# Designing a binder against a phosphohexomutase C-terminal domain

## The target and its site

The target is the C-terminal domain of a bacterial alpha-D-phosphohexomutase, an enzyme family that moves phosphate between positions on a sugar. The sequence used here may be one domain of a longer protein.

Target sequence: MSERVLARATVDVDQAPTPTMLGKFRVEVIGREPHDYVRIYTLSAQSDTMAAQEGLRLFVEDIERLLSEKG

The binder is a minibinder, a small single-chain protein.

Starting design: DDPSVAVVGEQTYDENDRVHGTVYVSLTGDEPLTEAQLRLILRFLRKYAERQQRRLAREWEASGGRRRRVAPPFRETYSMAEMRAILAQ

Structure prediction before any mutation:
């Protein structure tokens, strides 16, 4: 069974979240389809996982836009 | 030979031994995606992220903000049929 990575979001914590305050994160997203893309986002979120998923969402929107312009 | 998609969360360590969350998306198979397959997967991932954000926010509120800052590892796999079903909702 072979498997390859389509996109990867990696999170660096700029300010840690607290129970009452969002953290600030830098999210690097590297994508491989339709070709290699790199995007870096600065996000506020409740956790690193939420920041990573928001980064992936923004990345997906960017790629969808690029495909739409191409076509 | 439809590909399957996995959304994987894991923890990584940087050169200063700080823990970082990583989320990645993988595909089964070696064949390049068709444009239609890529568009379906991208639409699915967008909806998936929105759903996960709402789920994680509800869990955070229910815990009174005591949830860990780094979520535990996970792996969730979706077939193309499952992706289409979720998009139809």
């Amino acid at each position: 069974m072979s498997e390859r990575v389509l996109a990867r979001a990696t999170v660096d914590v700029d300010q840690a979240p607290t129970p009452t305050m969002l953290g600030k994160f830098r999210v690097e997203v590297i994508g491989r389809e339709p070709h290699d893309y790199v995007r870096i986002y600065t996000l506020s979120a409740q956790s690193d996982t939420m920041a990573a998923q928001e980064g992936l969402r923004l990345f997906v929107e960017d790629i969808e836009r690029l495909l739409s312009e191409k076509g | 030979d439809d590909p399957s998609v996995a959304v994987v969360g894991e923890q990584t360590y940087d050169e200063n031994d700080r823990v970082h969350g990583t989320v990645y998306v993988s595909l089964t198979g070696d064949e390049p995606l068709t444009e239609a397959q890529l568009r379906l997967i991208l639409r699915f991932l967008r909806k998936y992220a929105e759903r996960q954000q709402r789920r994680l926010a509800r869990e955070w509120e229910a815990s009174g903000g005591r949830r860990r800052r780094v979520a535990p590892p996970f792996r969730e796999t979706y077939s193309m049929a499952e992706m289409r079903a979720i998009l139809a909702q």

All structures and binding changes in these notes are computed by a model; none has been measured.

The site has two main surfaces. One is a target strand running from E3 to V13, with exposed backbone and a mix of greasy and charged side chains. The other is helical, from D48 to S68, where L56, V60, I63 and L67 offer greasy patches among charged neighbors such as R57, E61 and E64.

The starting design meets both. Its strand 2 pairs backbone to backbone with the target strand: V23 with A9, V25 with L6 and A7, L27 with R4. Its helix 1 lies against the target's helical surface, with L42 on V60, I63 and E64. Loops fill in around the edges. Each mutant below is compared with the running best, which at first is this starting design.

## Helix 1 and the nearby loops

Against the running best, R46D + F74V likely loses on binding. R46, on the binder's helix 1, packs on the target's E61 and forms a salt bridge with E64; D46 has only a faint contact with V60. F74, on strand 3, goes from slight contact with T49 and Q53 to none. A likely reason is charge, since D46 places a negative group near acidic E61 and E64, but the pair cannot be separated. The running best stays as it was.

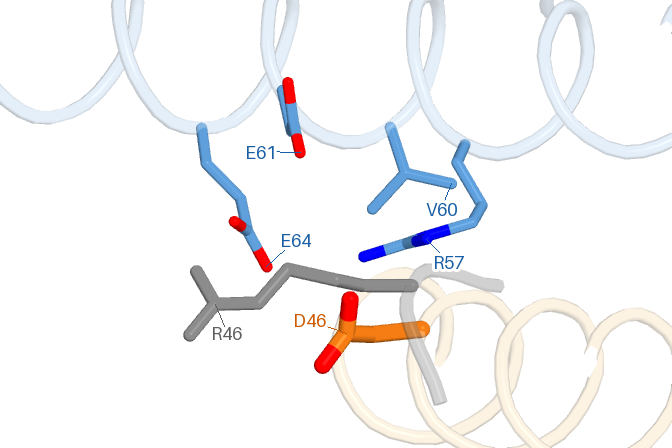
R46D on the binder's helix 1, with the target's R57, V60, E61 and E64; old side chain gray, new one orange, target residues blue. Here and below, any dashes link polar atoms that lie close in one sampled model; the text follows the consensus of the predictions, so the two can differ.

Once R18M + P32A is made, the interaction with the target is predicted to be preserved as in the running best. R18, on strand 2, has no steady target contact before or after. P32, in the loop before helix 1, only grazes the target's R4, and A32 does the same. With so little contact at either position, a small effect is unsurprising. Neither substitution is carried forward.

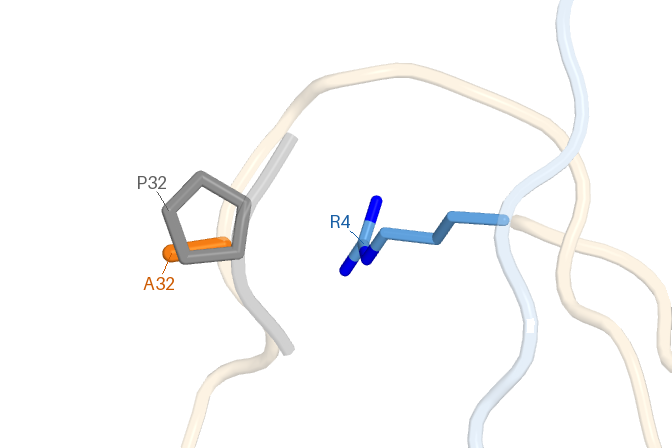
P32A in the binder's loop, with the target's R4.

The interaction between the target and the D30A + R43K variant is predicted to be unaffected. In the loop after strand 2, D30 hydrogen-bonds to the target's S2; A30 instead makes a backbone hydrogen bond to R4. Nearby, G29 loses its backbone pairing with S2, and E31 trades a backbone hydrogen bond to R4 for packing on it. On helix 1, K43 keeps the positive charge and the slight contact with E64. The loop's losses and gains may roughly cancel. The running best is unchanged.

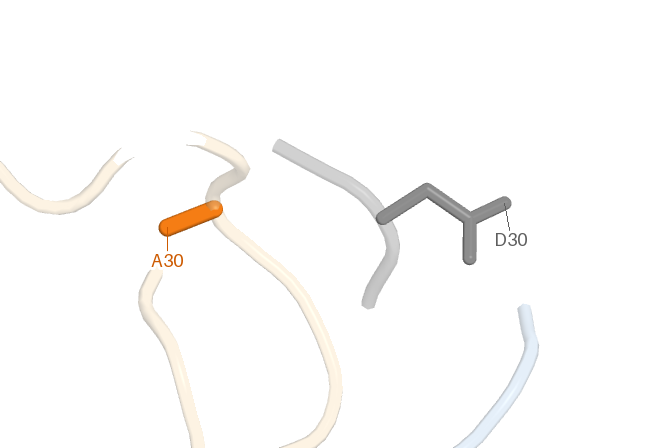
D30A, with the old binder laid onto the new pose; no target residue is close enough to be drawn.

When L33E + L38F is introduced into the running best, binding to the target is predicted to be weakened. L33, just before helix 1, packs on the target's E33; the new glutamate has no steady contact. L38, on helix 1, packs on the target's E33, P34 and L67, while F38 keeps only L67. Like charges may be part of the problem, as the binder's new E33 sits near the target's own E33, though the two substitutions arrive together. Both are dropped.

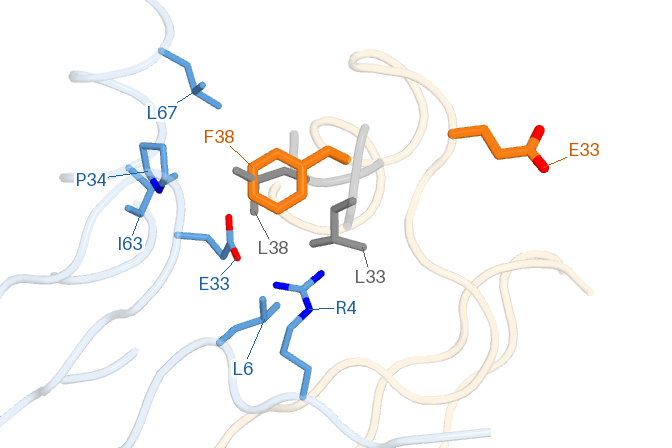
L33E and L38F, with the target's R4, L6, E33, P34, I63 and L67.

## Along helix 1

With I41V, this binder is predicted to grip the target worse. I41 barely meets the target's L6, and so does V41, so the contacts at this position don't explain the result. Elsewhere, L33 and L38 stop packing on the target's E33, and G21 loses its backbone hydrogen bond to D48. Valine is smaller than isoleucine, so slightly looser packing is possible. I41 stays.

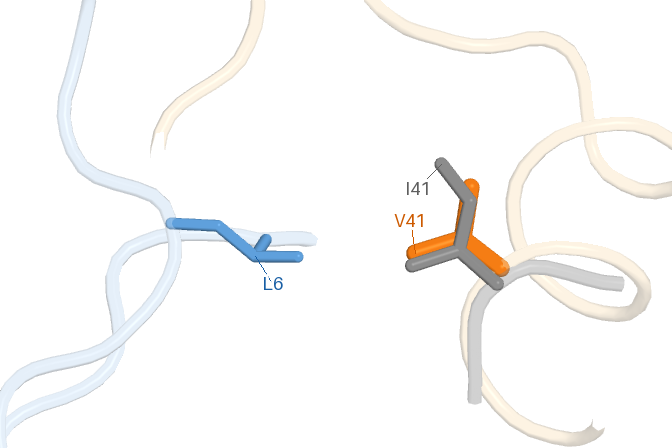
I41V on helix 1, with the target's L6.

Think of A57T as a neutral edit for binding, as far as the model can tell. A57 lies near the end of helix 1, where it lightly touches the target's Q46 and M50, and T57 touches them just as lightly. The G21 hydrogen bond to D48 disappears again, while L56 gains packing on T49. The added bulk and hydroxyl probably find little to interact with. A57 stays in the running best.

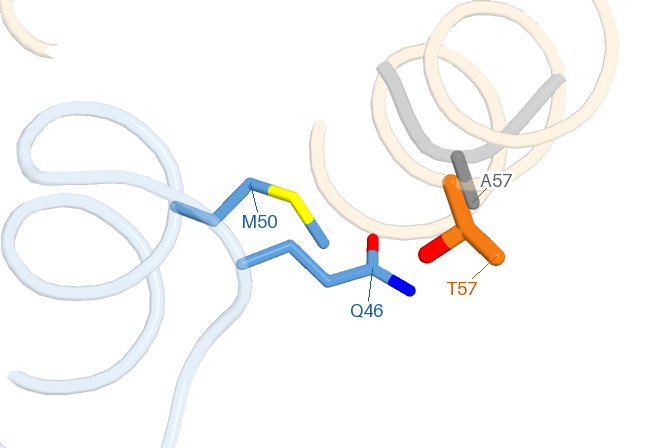
A57T on helix 1, with the target's Q46 and M50.

Against the running best, Q53L likely wins on binding. Q53, on helix 1, only brushes the target's M50, Q53 and E54; L53 packs on all of them. A greasy leucine plausibly suits M50 better than a polar amide does. The G21 hydrogen bond to D48 is missing here too, so its loss alone does not predict a worse binder. Q53L is carried forward.

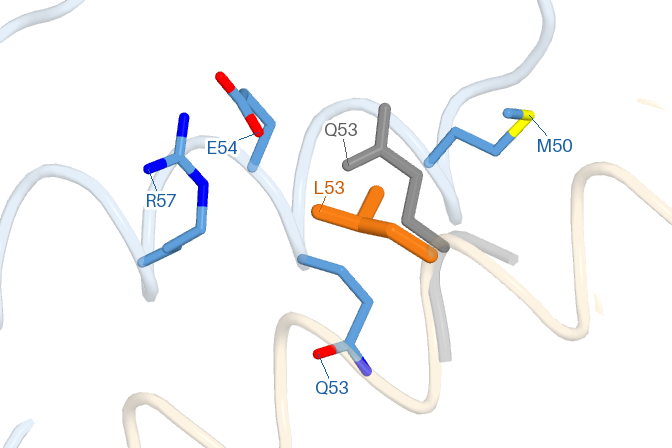
Q53L on helix 1, with the target's M50, Q53, E54 and R57.

## Strand 2 and the middle of helix 1

Once Y24F is made, the interaction with the target is predicted to be preserved as in the running best. Y24, on strand 2, packs on the target's V5 and R8, and F24 packs on the same pair. The only thing removed is a hydroxyl, which seems to add little here, while the aromatic ring remains. Y24 is kept.

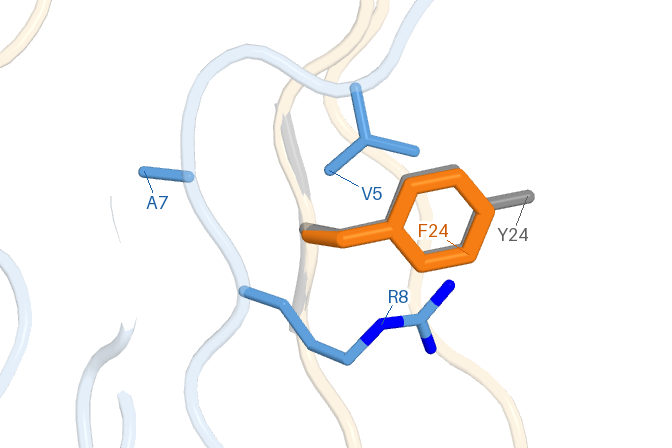
Y24F on strand 2, with the target's V5, A7 and R8.

The interaction between the target and the A49L variant is predicted to benefit. A49, on helix 1, packs only on the target's R57, whereas L49 reaches Q53, L56 and R57. The binder's L53 also gains packing on R57, though E50 gives up its own packing there. The larger greasy side chain probably covers more of the target's helical surface. A49L joins Q53L in the running best.

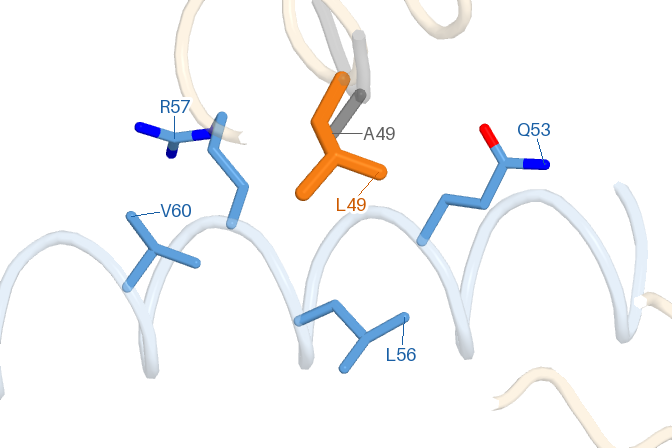
A49L on helix 1, with the target's Q53, L56, R57 and V60.

When L27F + E31D is introduced into the running best, binding to the target is predicted to be improved. F27, on strand 2, keeps the backbone pairing with the target's R4 and the packing on R4 and L6, and adds packing on E33. D31, in the following loop, keeps the backbone hydrogen bond to R4 that E31 made. The bigger aromatic side chain is a plausible source of the gain, but neither substitution was tested alone. Both are carried forward.

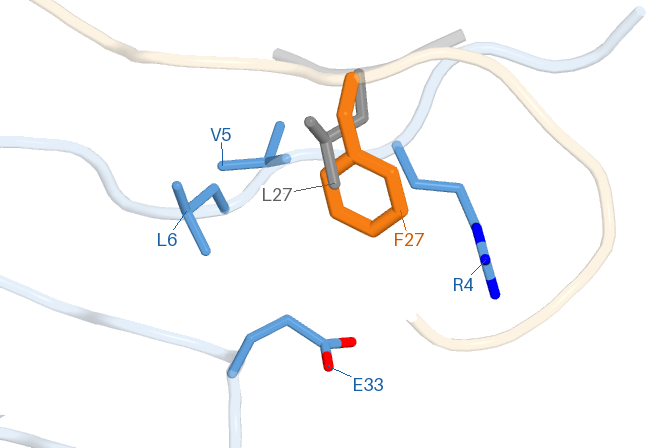
L27F on strand 2, with the target's R4, V5, L6 and E33.

## Helix 1 and the strand 2 edge

With R43S, this binder is predicted to grip the target about the same. R43, on helix 1, has only slight contact with the target's E64, and S43 has no more. Even removing the positive charge changes little, probably because the side chain was hardly engaged. R43 stays.

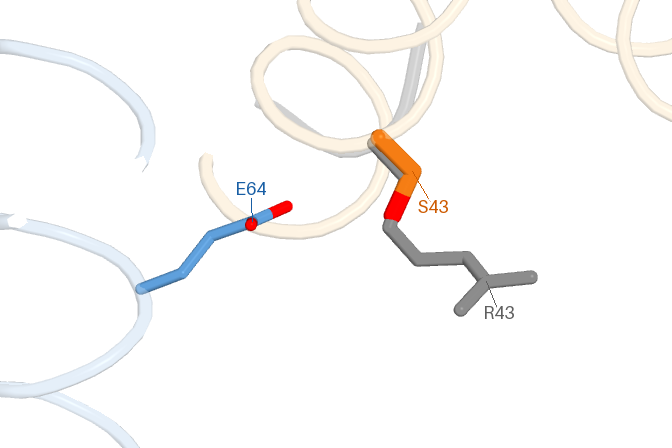
R43S on helix 1, with the target's E64.

Think of L42N as a downgrade to binding, by the model's estimate. L42 sits on helix 1 and packs on the target's V60, I63 and E64. N42 barely reaches them, with a glancing touch on L67. A polar amide is likely a poor match for greasy V60 and I63. L42 is retained.

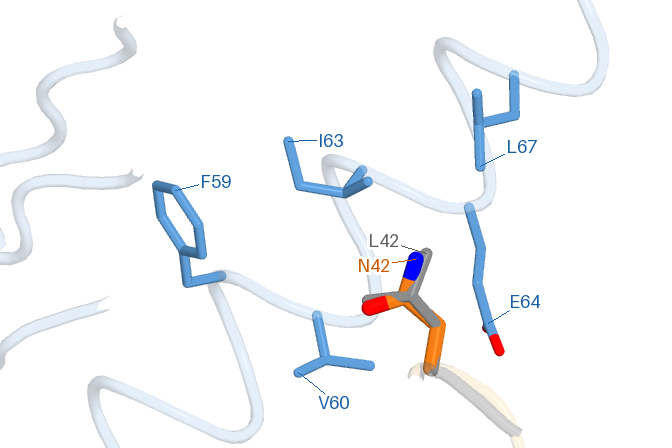
L42N on helix 1, with the target's F59, V60, I63, E64 and L67.

Against the running best, S26T + F27D likely loses on binding. On strand 2, S26 hydrogen-bonds to the target's E3 and packs on it; T26 only packs. D27 keeps the backbone pairing with R4 and adds a salt bridge to it, but gives up F27's packing on E33. H20 also loses its contacts with V11 and D12. The new salt bridge apparently doesn't make up for the lost aromatic bulk and the other changes, whose shares can't be told apart. Both substitutions are dropped.

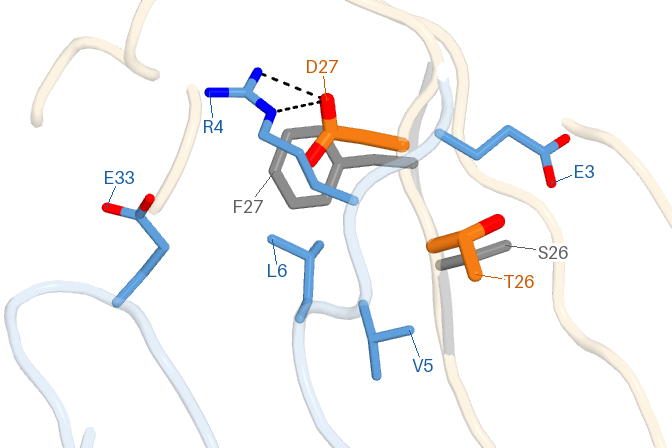
S26T and F27D on strand 2, with the target's E3, R4, V5, L6 and E33.

Once A57E is made, the interaction with the target is predicted to be preserved as in the running best. A57 lightly touches the target's Q46 and M50, and E57 lightly touches only M50. As with threonine here, the position probably sits too far out for its side chain to matter much. A57 remains.

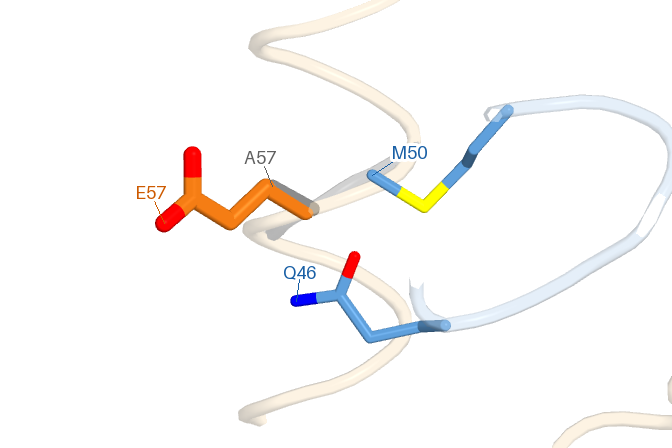
A57E on helix 1, with the target's Q46 and M50.

## The far loop, strand 2 and helix 1

The interaction between the target and the A71Y variant is predicted to be unaffected. A71, in the loop before strand 3, packs on the target's T49 and makes a backbone hydrogen bond to it. Y71 keeps both and adds packing on S47. That extra contact, against a small polar residue, may be worth little. A71 stays.

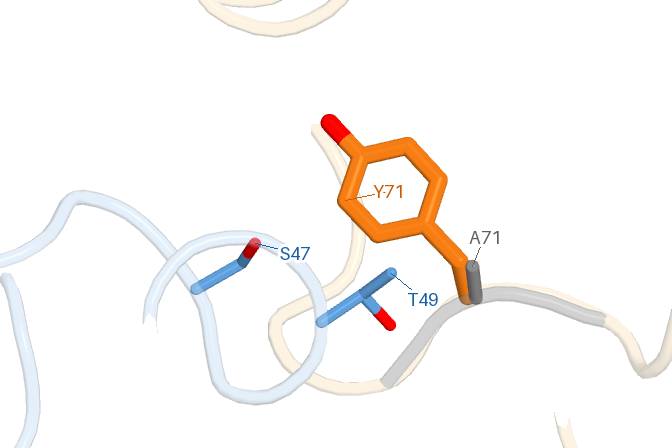
A71Y in the binder's loop, with the target's S47 and T49.

When V25E is introduced into the running best, binding to the target is predicted to be weakened. V25, in the middle of strand 2, pairs backbone to backbone with the target's L6 and A7 and packs on L6. E25 loses all of that and merely grazes A7, while G21 loses its backbone pairing with V11. A charged side chain is probably unwelcome beside greasy L6. V25 is kept.

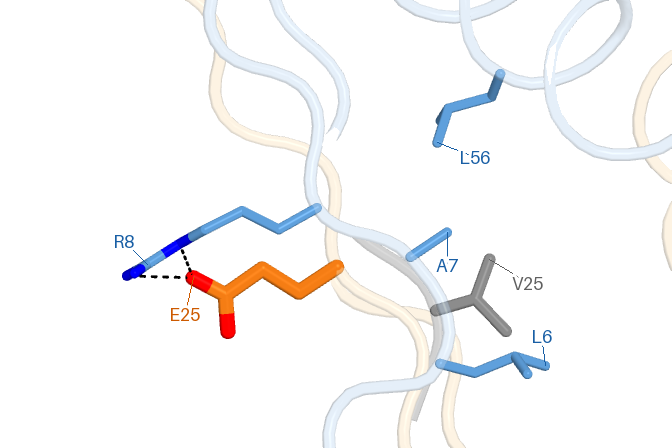
V25E on strand 2, with the target's L6, A7, R8 and L56.

With L49V + L56H, this binder is predicted to grip the target far worse. On helix 1, V49 still packs on the target's Q53 and R57 but no longer on its L56. The binder's H56 still packs on M50, as the leucine did. Less greasy surface at both positions may contribute, yet the contacts shown look too modest to explain so large a drop, and the pair can't be split. Neither substitution is kept.

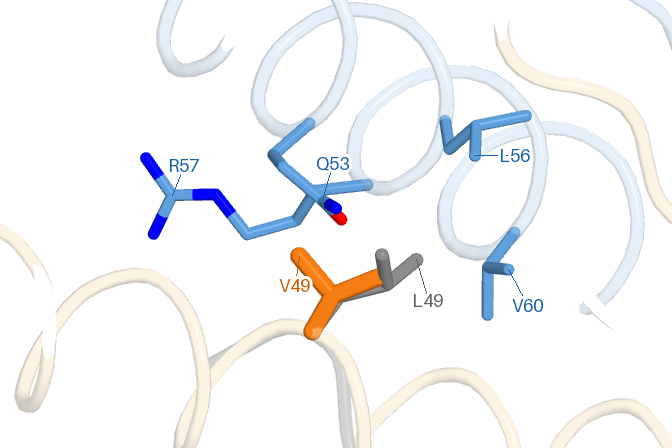
L49V on helix 1, with the target's Q53, L56, R57 and V60.

Think of Y24E as a downgrade to binding, again as predicted. Y24 packs on the target's R8; E24 packs on V5 and R8 and adds a salt bridge with R8. Judged at this position alone, the contacts look richer, so they don't explain the result. Elsewhere, H20 loses its hydrogen bond to the backbone of V11, and V23 its packing on Q53. Since phenylalanine was tolerated here, the aromatic ring may matter more than an added charge pair. Y24 stays.

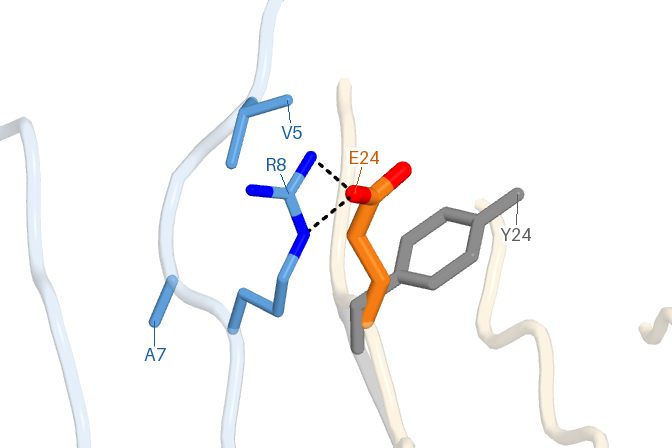
Y24E on strand 2, with the target's V5, A7 and R8.

## The overall best design

The overall best is the starting design with Q53L + A49L + L27F + E31D, predicted to bind far better than the start.

Final design: DDPSVAVVGEQTYDENDRVHGTVYVSFTGDDPLTEAQLRLILRFLRKYLERQLRRLAREWEASGGRRRRVAPPFRETYSMAEMRAILAQ

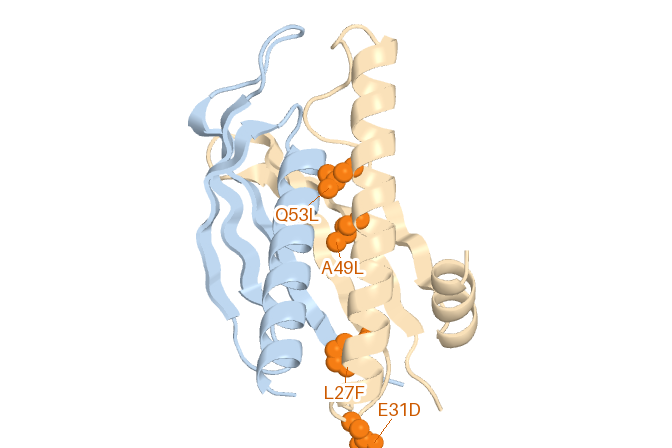
The whole final complex, target pale blue and binder pale orange, with the side chains that differ from the start as orange spheres.

## What this target wants from a binder

The predictions favor a binder that does two jobs at once: pairing a strand with the target's E3 to V13 edge, and laying a greasy helix face on its helical surface.

On helix 1, they favor leucine at 42, 49 and 53, facing V60 and I63, then L56 and R57, then M50. Asparagine at 42 is predicted to cost binding, and so is shrinking 49 to valine, though that came with L56H. Isoleucine is preferred to valine at 41, for reasons the contacts leave open. Keeping leucine at 33 and 38 and arginine at 46 looks prudent, but those positions were only tested in pairs.

On strand 2, position 25 calls for a greasy side chain beside L6, and position 24 for an aromatic one over R8. Phenylalanine at 27 looks favorable, with the credit shared with E31D.

What to avoid is charge in place of these greasy or aromatic groups. Glutamate at 24 and aspartate at 27 each gain a salt bridge to a target arginine, yet both mutants are predicted to be worse, the second alongside S26T. A new salt bridge is therefore not proof of a better interface.

Positions 43, 57 and 71 tolerate the changes tried, so they are reasonable places to adjust other properties of the protein. Whether any of these designs truly binds remains a question for experiment.